# Mutating a minibinder against a signal peptide-containing protein

The target is Signal peptide-containing protein.

Target sequence: MRFIFLFISAISIQCYAASEAMELHYCETVKKAASGVMDARQHEVPAKELHDIANHLEEQQAKKLYQELIKSAYSSKLFEDPLIKSKAVENFQTTWHEQCLAKELAKNI

Starting binder sequence: VDKLEKRIIRKRALIRVIKNIVELVQIIMPRNGKPDTKKIEKLKKKLYKLLLKKFEEEEEEEEEEEEA

The predicted pose of the binder on its target:
Amino acid sequence: MRFIFLFISAISIQCYAASEAMELHYCETVKKAASGVMDARQHEVPAKELHDIANHLEEQQAKKLYQELIKSAYSSKLFEDPLIKSKAVENFQTTWHEQCLAKELAKNI
Amino acid sequence: VDKLEKRIIRKRALIRVIKNIVELVQIIMPRNGKPDTKKIEKLKKKLYKLLLKKFEEEEEEEEEEEEA
Repeated sequence: MRFIFLFISAISIQCYAASEAMELHYCETVKKAASGVMDARQHEVPAKELHDIANHLEEQQAKKLYQELIKSAYSSKLFEDPLIKSKAVENFQTTWHEQCLAKELAKNI
Repeated sequence: VDKLEKRIIRKRALIRVIKNIVELVQIIMPRNGKPDTKKIEKLKKKLYKLLLKKFEEEEEEEEEEEEA
């Protein structure tokens, strides 16, 4: 009886950790996507080039995410100082990462 | 010098965007249904082909400007 309860508890903990790890991996990918888009913005890649790339996406969730990332990043100020450019990239990716984590963890509750 | 450096930085930024898009699609596709590795391979080939064509056009323009 005691060993059965321990197995059940261990199985539940492992399932929860595996599901959380998958959502952390997804949100890490969203973070990377955001950093790349703002990096392109701060280095004056034309928005049309990023939209052209996004328009080749057939996966609607990815297309929508990139369209939103591009719109948000290109509404932001273009900074001249390389250190401030790096800070803008870091802040942008952190914002999108935290938003992703909040949405994904709320789904599991 | 600044012009060439800016072009290199922009090319690197575009390569990064494509790498991150492919990684994102690889994660999203299983979450929304059955993964389709053929679609992912088609996407990779299409995006890298687009980028290579764009880079080749820029190099040809630079060579024409230098000859003039």

All the structures and binding changes described here are computed predictions, not laboratory observations.

1. Problem: What do p.Ile28Leu in the binder's first helix and p.Leu43Gln in its second do to the starting design? Solution: Predicted affinity rises, and this mutant becomes the baseline. Binder Leu28 sits among target Tyr26, Glu59, Gln61 and Ala62, just as isoleucine does. Binder Gln43 keeps leucine's contact with target Leu57 and adds hydrogen bonds to the backbone of target His56 and Glu58. Those bonds are a plausible source of the gain, though this pairing cannot separate the mutations.

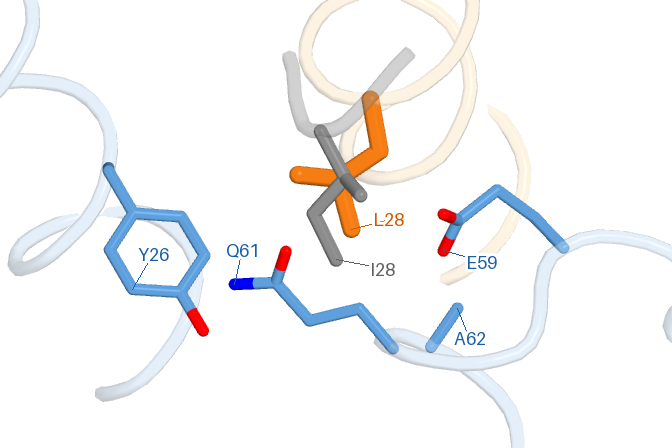
The p.Ile28Leu site, with the old side chain in gray, the new one in orange, and target Tyr26, Glu59, Gln61 and Ala62 in blue. Throughout, dashed lines are the polar contacts of just the one model drawn; the discussion ignores those that don't recur across predictions.

2. Problem: How does the baseline respond to p.Val17Ser and p.Glu23Val, both in the first helix? Solution: The modelled interaction gets weaker, so neither is kept. Binder residue 17 trades a nonpolar contact with target Leu50 for a hydrogen bond to target Tyr66. Binder residue 23 gives up its salt bridge to target Lys32 and rests against target Thr29. Either exchange could cost more than it returns.

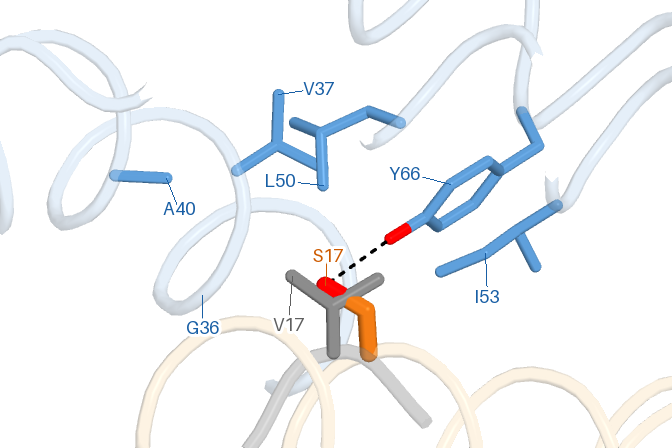
Mutation p.Val17Ser among target Gly36, Val37, Ala40, Leu50, Ile53 and Tyr66.

3. Problem: What follows from p.Ile9Gln and p.Leu14Ala, earlier in the same helix? Solution: Predicted affinity is about unchanged, and the baseline stays. Binder residue 9 still touches target His43, and binder residue 14 still touches target Val45. Since a polar residue and a much smaller one maintain these contacts, neither position seems to need a large hydrophobic side chain.

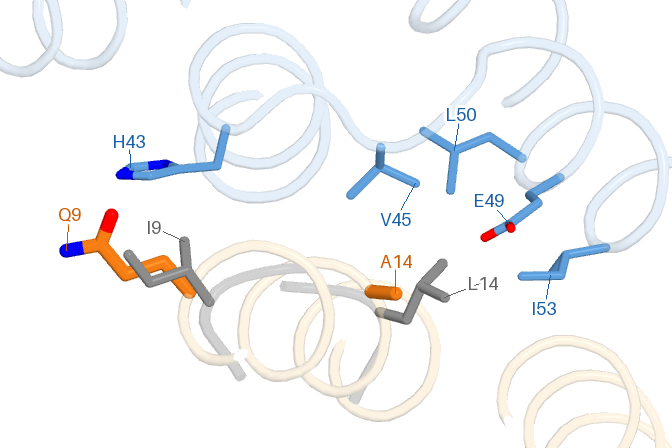
Mutations p.Ile9Gln and p.Leu14Ala with target His43, Val45, Glu49, Leu50 and Ile53.

4. Problem: What happens with p.Leu50Phe and p.Lys54Glu in the second helix? Solution: The mutant is predicted to bind far more weakly and is dropped. Binder Phe50 meets target Asp52, Ile53 and His56, as leucine does. Binder Lys54 forms salt bridges with target Glu49 and Asp52, whereas glutamate loses them and puts a negative charge near that same Glu49. Repulsion is a likely cause, although the bulkier ring may contribute.

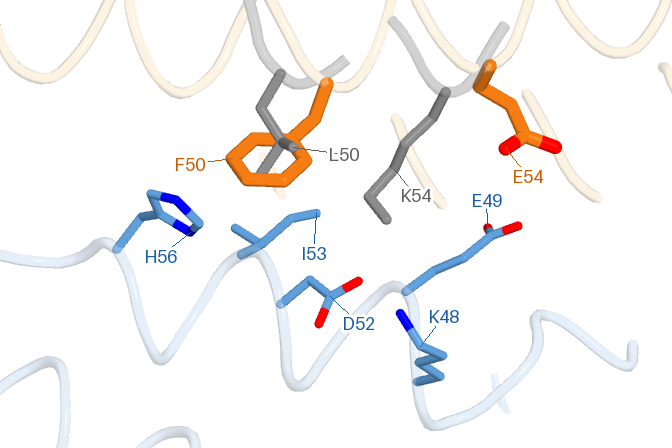
Mutations p.Leu50Phe and p.Lys54Glu beside target Lys48, Glu49, Asp52, Ile53 and His56.

5. Problem: Do p.Leu24Arg and p.Ile27Tyr, late in the first helix, alter the prediction? Solution: The modelled interaction holds about level, and the baseline is retained. Binder Leu24 touches target Tyr26, Thr29, Ala62 and Tyr66. Arginine instead lies along target Glu28, Thr29 and Lys32, hydrogen bonding to the target's Thr29 and His25 backbone. Binder Tyr27 keeps target His25 and Thr29 but loses Tyr26. The new polar bonds may offset the lost packing.

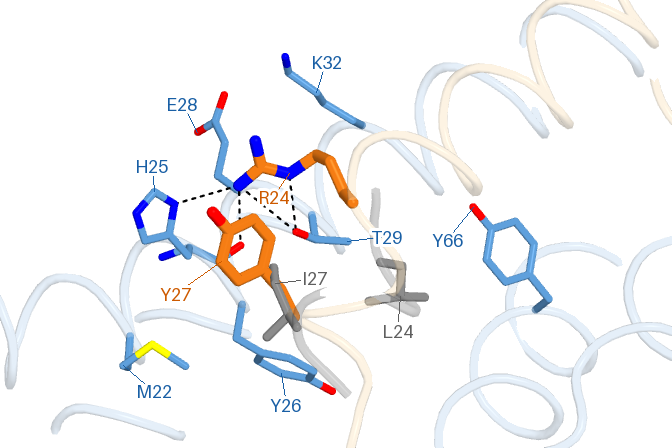
Mutations p.Leu24Arg and p.Ile27Tyr with target His25, Tyr26, Glu28, Thr29, Lys32 and Tyr66.

6. Problem: What is the effect of p.Leu47Phe and p.Leu50Met in the second helix? Solution: Predicted affinity falls sharply, and both are discarded. Binder Phe47 presses against target Ile53, His56 and Leu57, which leucine only grazes, while binder Met50 keeps leucine's partners. Binder Lys54 loses its salt bridge to target Asp52. Crowding is possible, but the contacts do not clearly explain so large a fall.

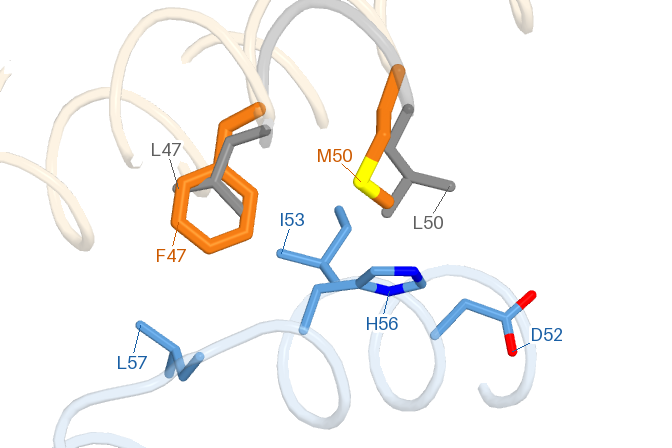
Mutations p.Leu47Phe and p.Leu50Met facing target Asp52, Ile53, His56 and Leu57.

7. Problem: How do p.Lys6Gly and p.Leu24Val, toward opposite ends of the first helix, fare? Solution: The mutant is predicted to bind more weakly, leaving the baseline in place. Glycine removes binder Lys6's faint contact with target Glu44. Binder Val24 loses target Tyr26 and picks up target Leu65. Both new residues generally favor helices less than those they replace, which may add to the cost.

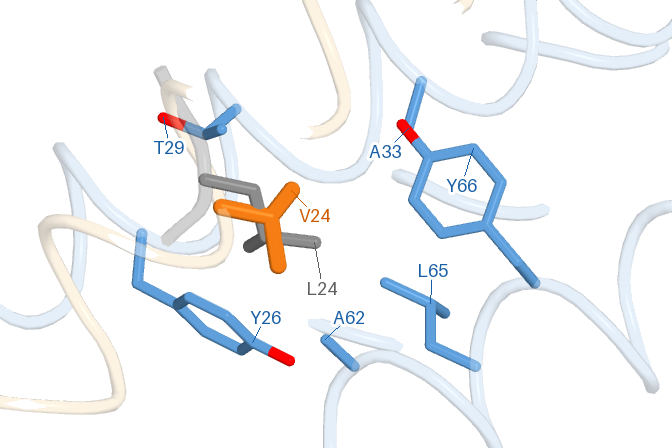
Mutation p.Leu24Val among target Tyr26, Thr29, Ala33, Ala62, Leu65 and Tyr66.

8. Problem: What does p.Leu14Phe do on its own in the first helix? Solution: The modelled interaction gets weaker, so leucine stays. The ring leaves leucine's partner, target Val45, and lies against target Glu49 and Ile53. Alanine keeps the Val45 contact and is tolerated in mutant 3, suggesting that this site accepts a smaller side chain more readily than a larger one.

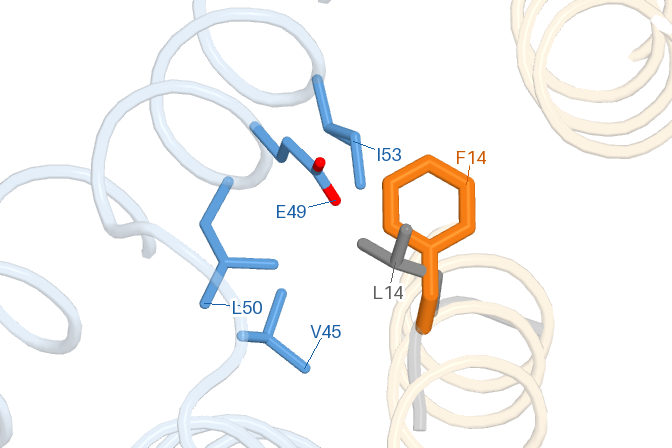
Mutation p.Leu14Phe near target Val45, Glu49, Leu50 and Ile53.

9. Problem: What comes of pairing p.Leu14Ile with p.Ile21Tyr in the first helix? Solution: Predicted affinity falls, and the pair is set aside. Binder Ile14 still touches target Val45. Binder Tyr21 retains target Leu57 and Tyr66, reaches target Ala62, and forms hydrogen bonds that include the backbone of target Glu58 and Glu59. However, binder Gln43 and Lys46 lose their packing against target Leu57 and His56, respectively, so fitting the ring may disturb the second helix.

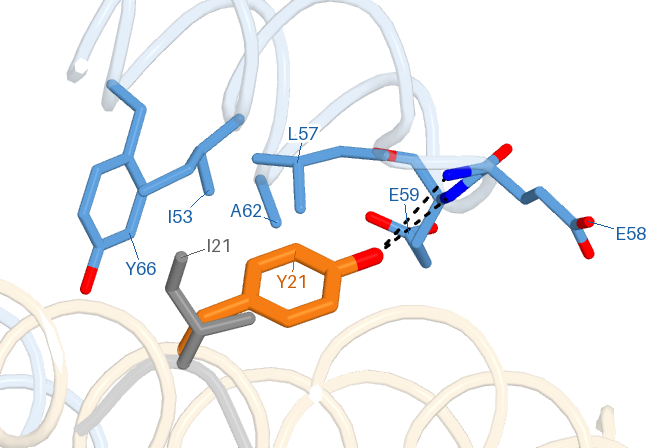
Mutation p.Ile21Tyr with target Ile53, Leu57, Glu58, Glu59, Ala62 and Tyr66.

10. Problem: How does p.Lys54Ile in the second helix compare with the baseline? Solution: This mutant is predicted to bind more tightly and becomes the new baseline. Binder Ile54 gives up lysine's salt bridges to target Glu49 and Asp52 and settles against target Glu49 and Ile53. Binder Leu47 also engages target Leu57. Exposed salt bridges compete with water, so a compact nonpolar contact may be worth more here.

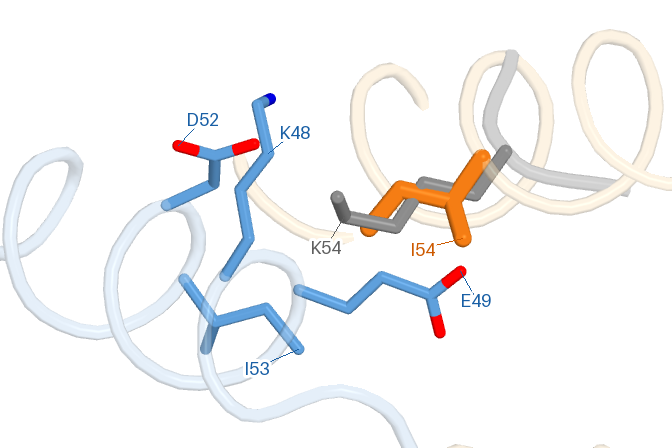
Mutation p.Lys54Ile beside target Lys48, Glu49, Asp52 and Ile53.

11. Problem: What happens when p.Gln43Leu returns this second-helix position to its starting residue? Solution: Predicted affinity falls, so glutamine is kept. Leucine's side chain cannot hydrogen bond to the backbone of target His56 and Glu58, and it only brushes target Leu57. This reversal isolates binder Gln43 and supports the idea that its polar bonds contribute to the gain in mutant 1.

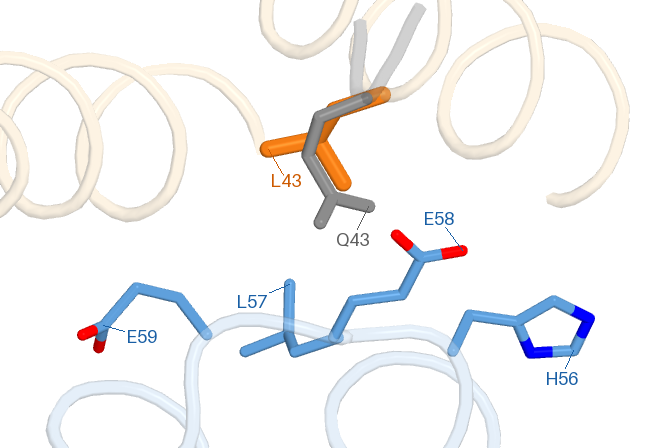
Mutation p.Gln43Leu next to target His56, Leu57, Glu58 and Glu59.

12. Problem: What does p.Asn20Trp do midway along the first helix? Solution: The modelled interaction gets much weaker, and the baseline stands. Binder Asn20 hydrogen bonds to the backbone of target Lys32. Tryptophan touches target Lys32 and Ala33 but loses that bond, and the salt bridge from binder Glu23 to target Lys32 disappears too. A small polar side chain appears to suit this spot better than a broad ring.

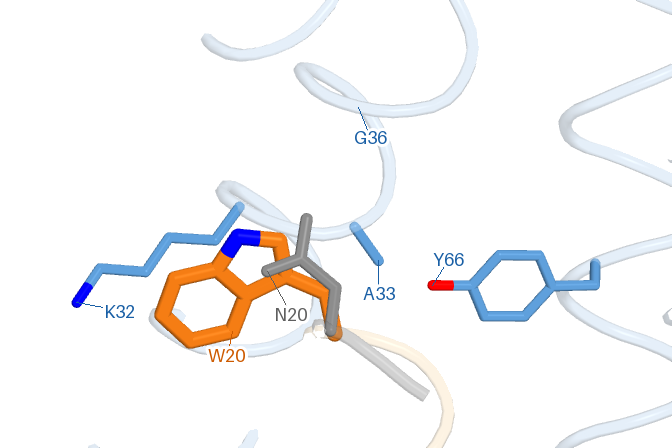
Mutation p.Asn20Trp with target Lys32, Ala33, Gly36 and Tyr66.

13. Problem: How do p.Leu14Glu in the first helix and p.Ile54Arg in the second work out together? Solution: Predicted affinity falls steeply, and neither is carried forward. Binder Glu14 still touches target Val45 but brings a like charge close to target Glu49. Binder Arg54 gains a salt bridge to target Asp52, yet loses target Ile53 and sits near the positive target Lys48. Either repulsion, or the lost packing, could be responsible.

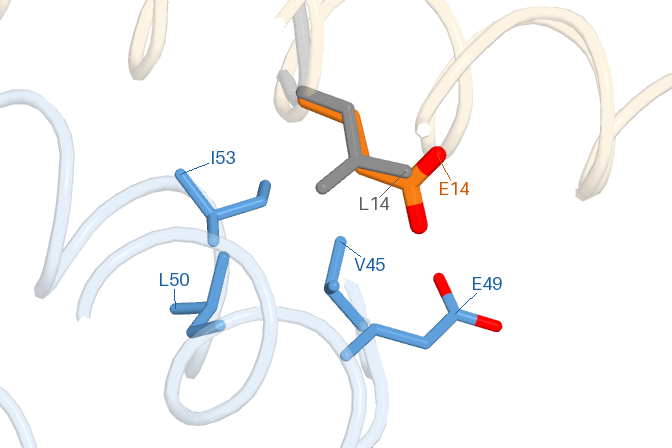
Mutation p.Leu14Glu near target Val45, Glu49, Leu50 and Ile53.

14. Problem: What results from p.Ile21Asn and p.Leu24Lys, a turn apart in the first helix? Solution: The mutant is predicted to bind much more weakly and is not kept. The binder shifts on the target. Its Asn21 leaves target Leu57, touches target Gly36, and hydrogen bonds to the target's Tyr66 and Lys32 backbone. Binder Lys24 merely skims target Lys32, abandoning leucine's contacts around target Tyr26 and Tyr66. Together the mutations probably remove a hydrophobic anchor.

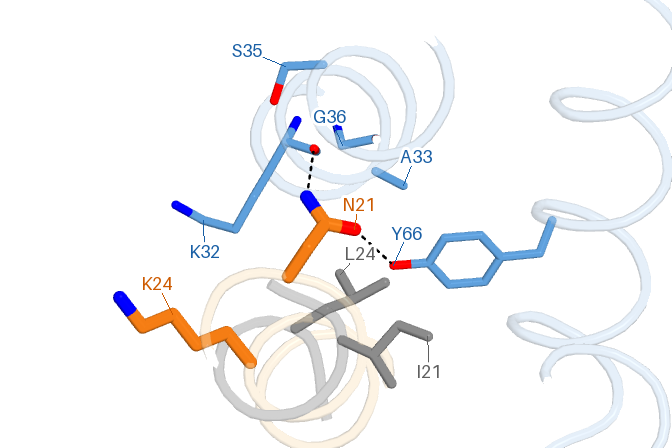
Mutations p.Ile21Asn and p.Leu24Lys, with the old binder overlaid on the new pose, near target Lys32, Ala33, Ser35, Gly36 and Tyr66.

15. Problem: What about p.Ile21Gln alone in that helix? Solution: The modelled interaction gets far weaker, so isoleucine remains. Binder Gln21 still reaches target Leu57 and Tyr66 and adds a backbone hydrogen bond with the latter. Meanwhile, binder Ile27, Lys46 and Leu47 lose packing against target Thr29, His56 and Leu57, respectively. Burying an amide is generally costly, and alongside the tyrosine and asparagine mutants, this suggests a preference for a compact, nonpolar residue.

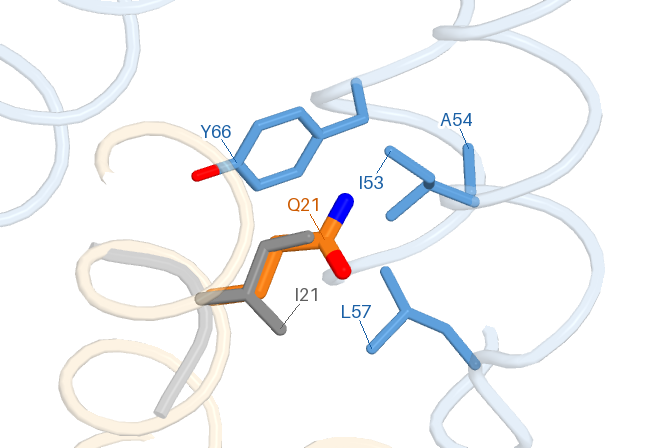
Mutation p.Ile21Gln among target Ile53, Ala54, Leu57 and Tyr66.

16. Problem: Where do p.Glu23Asp in the first helix and p.Lys42Leu in the second lead? Solution: Predicted affinity falls, and the baseline is unchanged. Binder Asp23 keeps the negative charge but loses the salt bridge to target Lys32, making only a glancing contact with target Thr29. Binder Leu42 loses lysine's marginal contact with target Glu58. Aspartate may simply be too short, though its effect is not isolated.

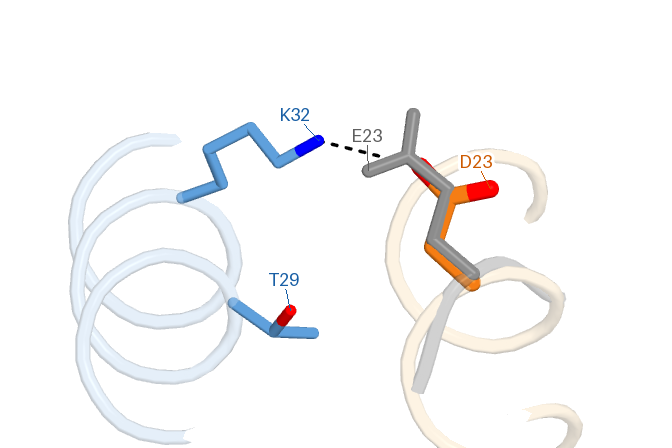
Mutation p.Glu23Asp beside target Thr29 and Lys32.

17. Problem: What is the effect of p.Glu58Tyr and p.Glu63Ala, late in the binder's second helix? Solution: The modelled interaction gets stronger, and both join the baseline. Binder Glu58 holds a negative charge near target Glu49, whereas tyrosine lies against that residue and hydrogen bonds to it. Binder Lys6 also gains a salt bridge to target Glu44. Binder residue 63 has no lasting target contact in either form. The tyrosine is the likelier contributor, but removing either charge could help.

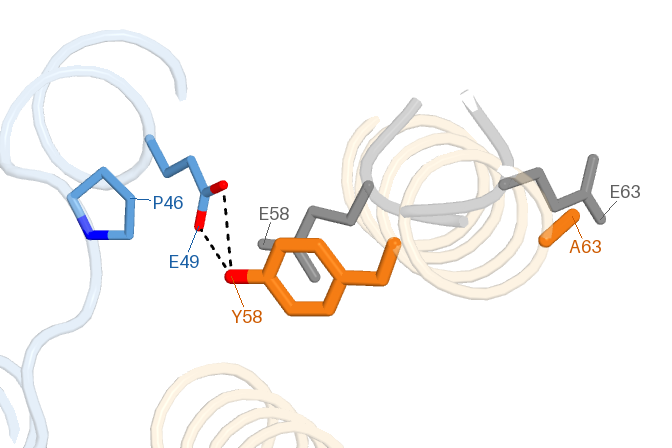
Mutations p.Glu58Tyr and p.Glu63Ala with target Pro46 and Glu49.

18. Problem: How does the baseline take p.Ile54Phe in the second helix? Solution: The mutant is predicted to bind more weakly, so isoleucine stays. Binder Phe54 touches target Glu49 and Ile53, while isoleucine in this baseline touches only the former. Elsewhere, binder Ile21 loses target Leu57 and binder Lys46 loses target His56. The larger ring may gain local contact at the expense of the wider fit.

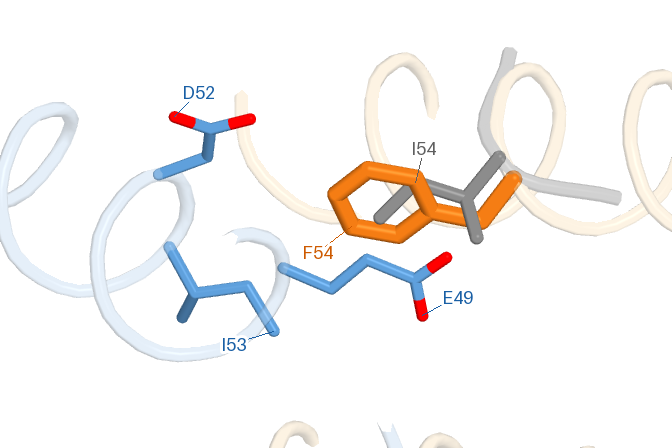
Mutation p.Ile54Phe facing target Glu49, Asp52 and Ile53.

19. Problem: What do p.Ile27Ser and p.Leu28Phe do at the end of the first helix? Solution: Predicted affinity falls a long way, and both are discarded. Binder Ser27 hydrogen bonds to target Thr29 but loses target His25, and binder Phe28 loses target Glu59. Nearby, binder Leu24 exchanges target Ala62 and Tyr66 for target Thr29, Val30 and Leu65. Shrinking one side chain while enlarging its neighbor seems to upset the packing of this patch.

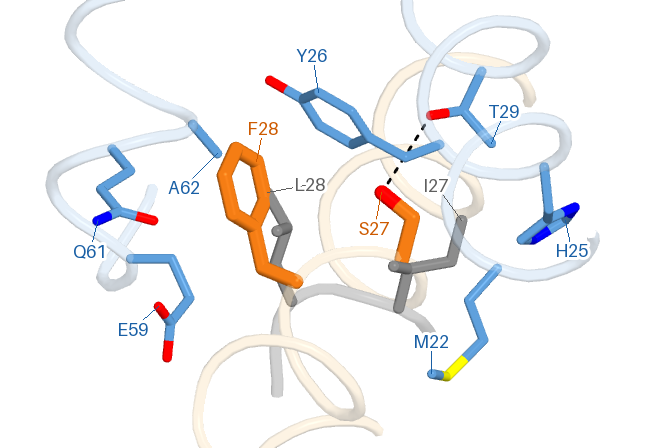
Mutations p.Ile27Ser and p.Leu28Phe among target His25, Tyr26, Thr29, Glu59, Gln61 and Ala62.

The best design overall is mutant 17, which carries p.Ile28Leu, p.Leu43Gln, p.Lys54Ile, p.Glu58Tyr and p.Glu63Ala. It is predicted to bind far more tightly than the starting design, and its interface is modelled with confidence.

Final binder sequence: VDKLEKRIIRKRALIRVIKNIVELVQILMPRNGKPDTKKIEKQKKKLYKLLLKIFEEYEEEEAEEEEA

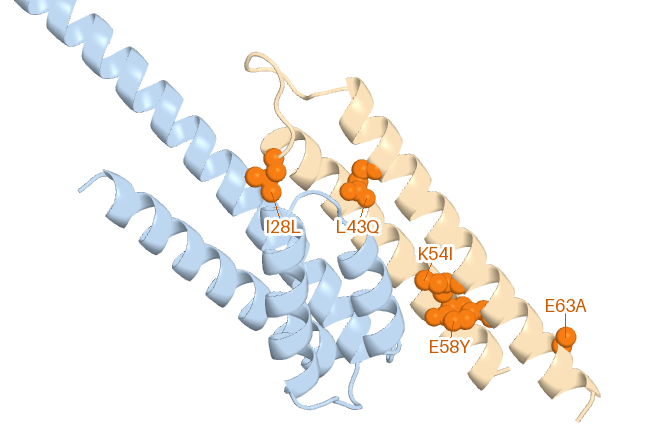
The whole final complex, with the target in pale blue, the binder in pale orange, and side chains that differ from the start as orange spheres.

So what does this target want from a binder? The predictions favor medium-sized aliphatic side chains at the heart of the interface. Binder Ile21, against target Leu57 and Tyr66, has the clearest support. Binder Val17, Leu24, Ile27, Leu28, Leu47 and Leu50 extend that surface, though the evidence for them comes from paired mutations, and the combination of Arg24 and Tyr27 is tolerated.

Around this core, the predictions favor polar groups that reach a specific partner. Binder Asn20 and Gln43 hydrogen bond to the target's backbone, and binder Glu23 appears to have the length needed for target Lys32. Opposite target Glu49, uncharged residues do best, with isoleucine at binder position 54 and probably tyrosine at 58.

The predictions argue against negative charge near target Glu49, polar side chains at binder position 21, and aromatic rings at binder positions 14, 20 and 54. Rings at binder positions 21, 28, 47 and 50 are also suspect, although each appears only alongside another mutation. Several of these larger residues gain a contact while other binder residues lose theirs, so the favored side chain is one that fits its own site and leaves the rest of the interface seated.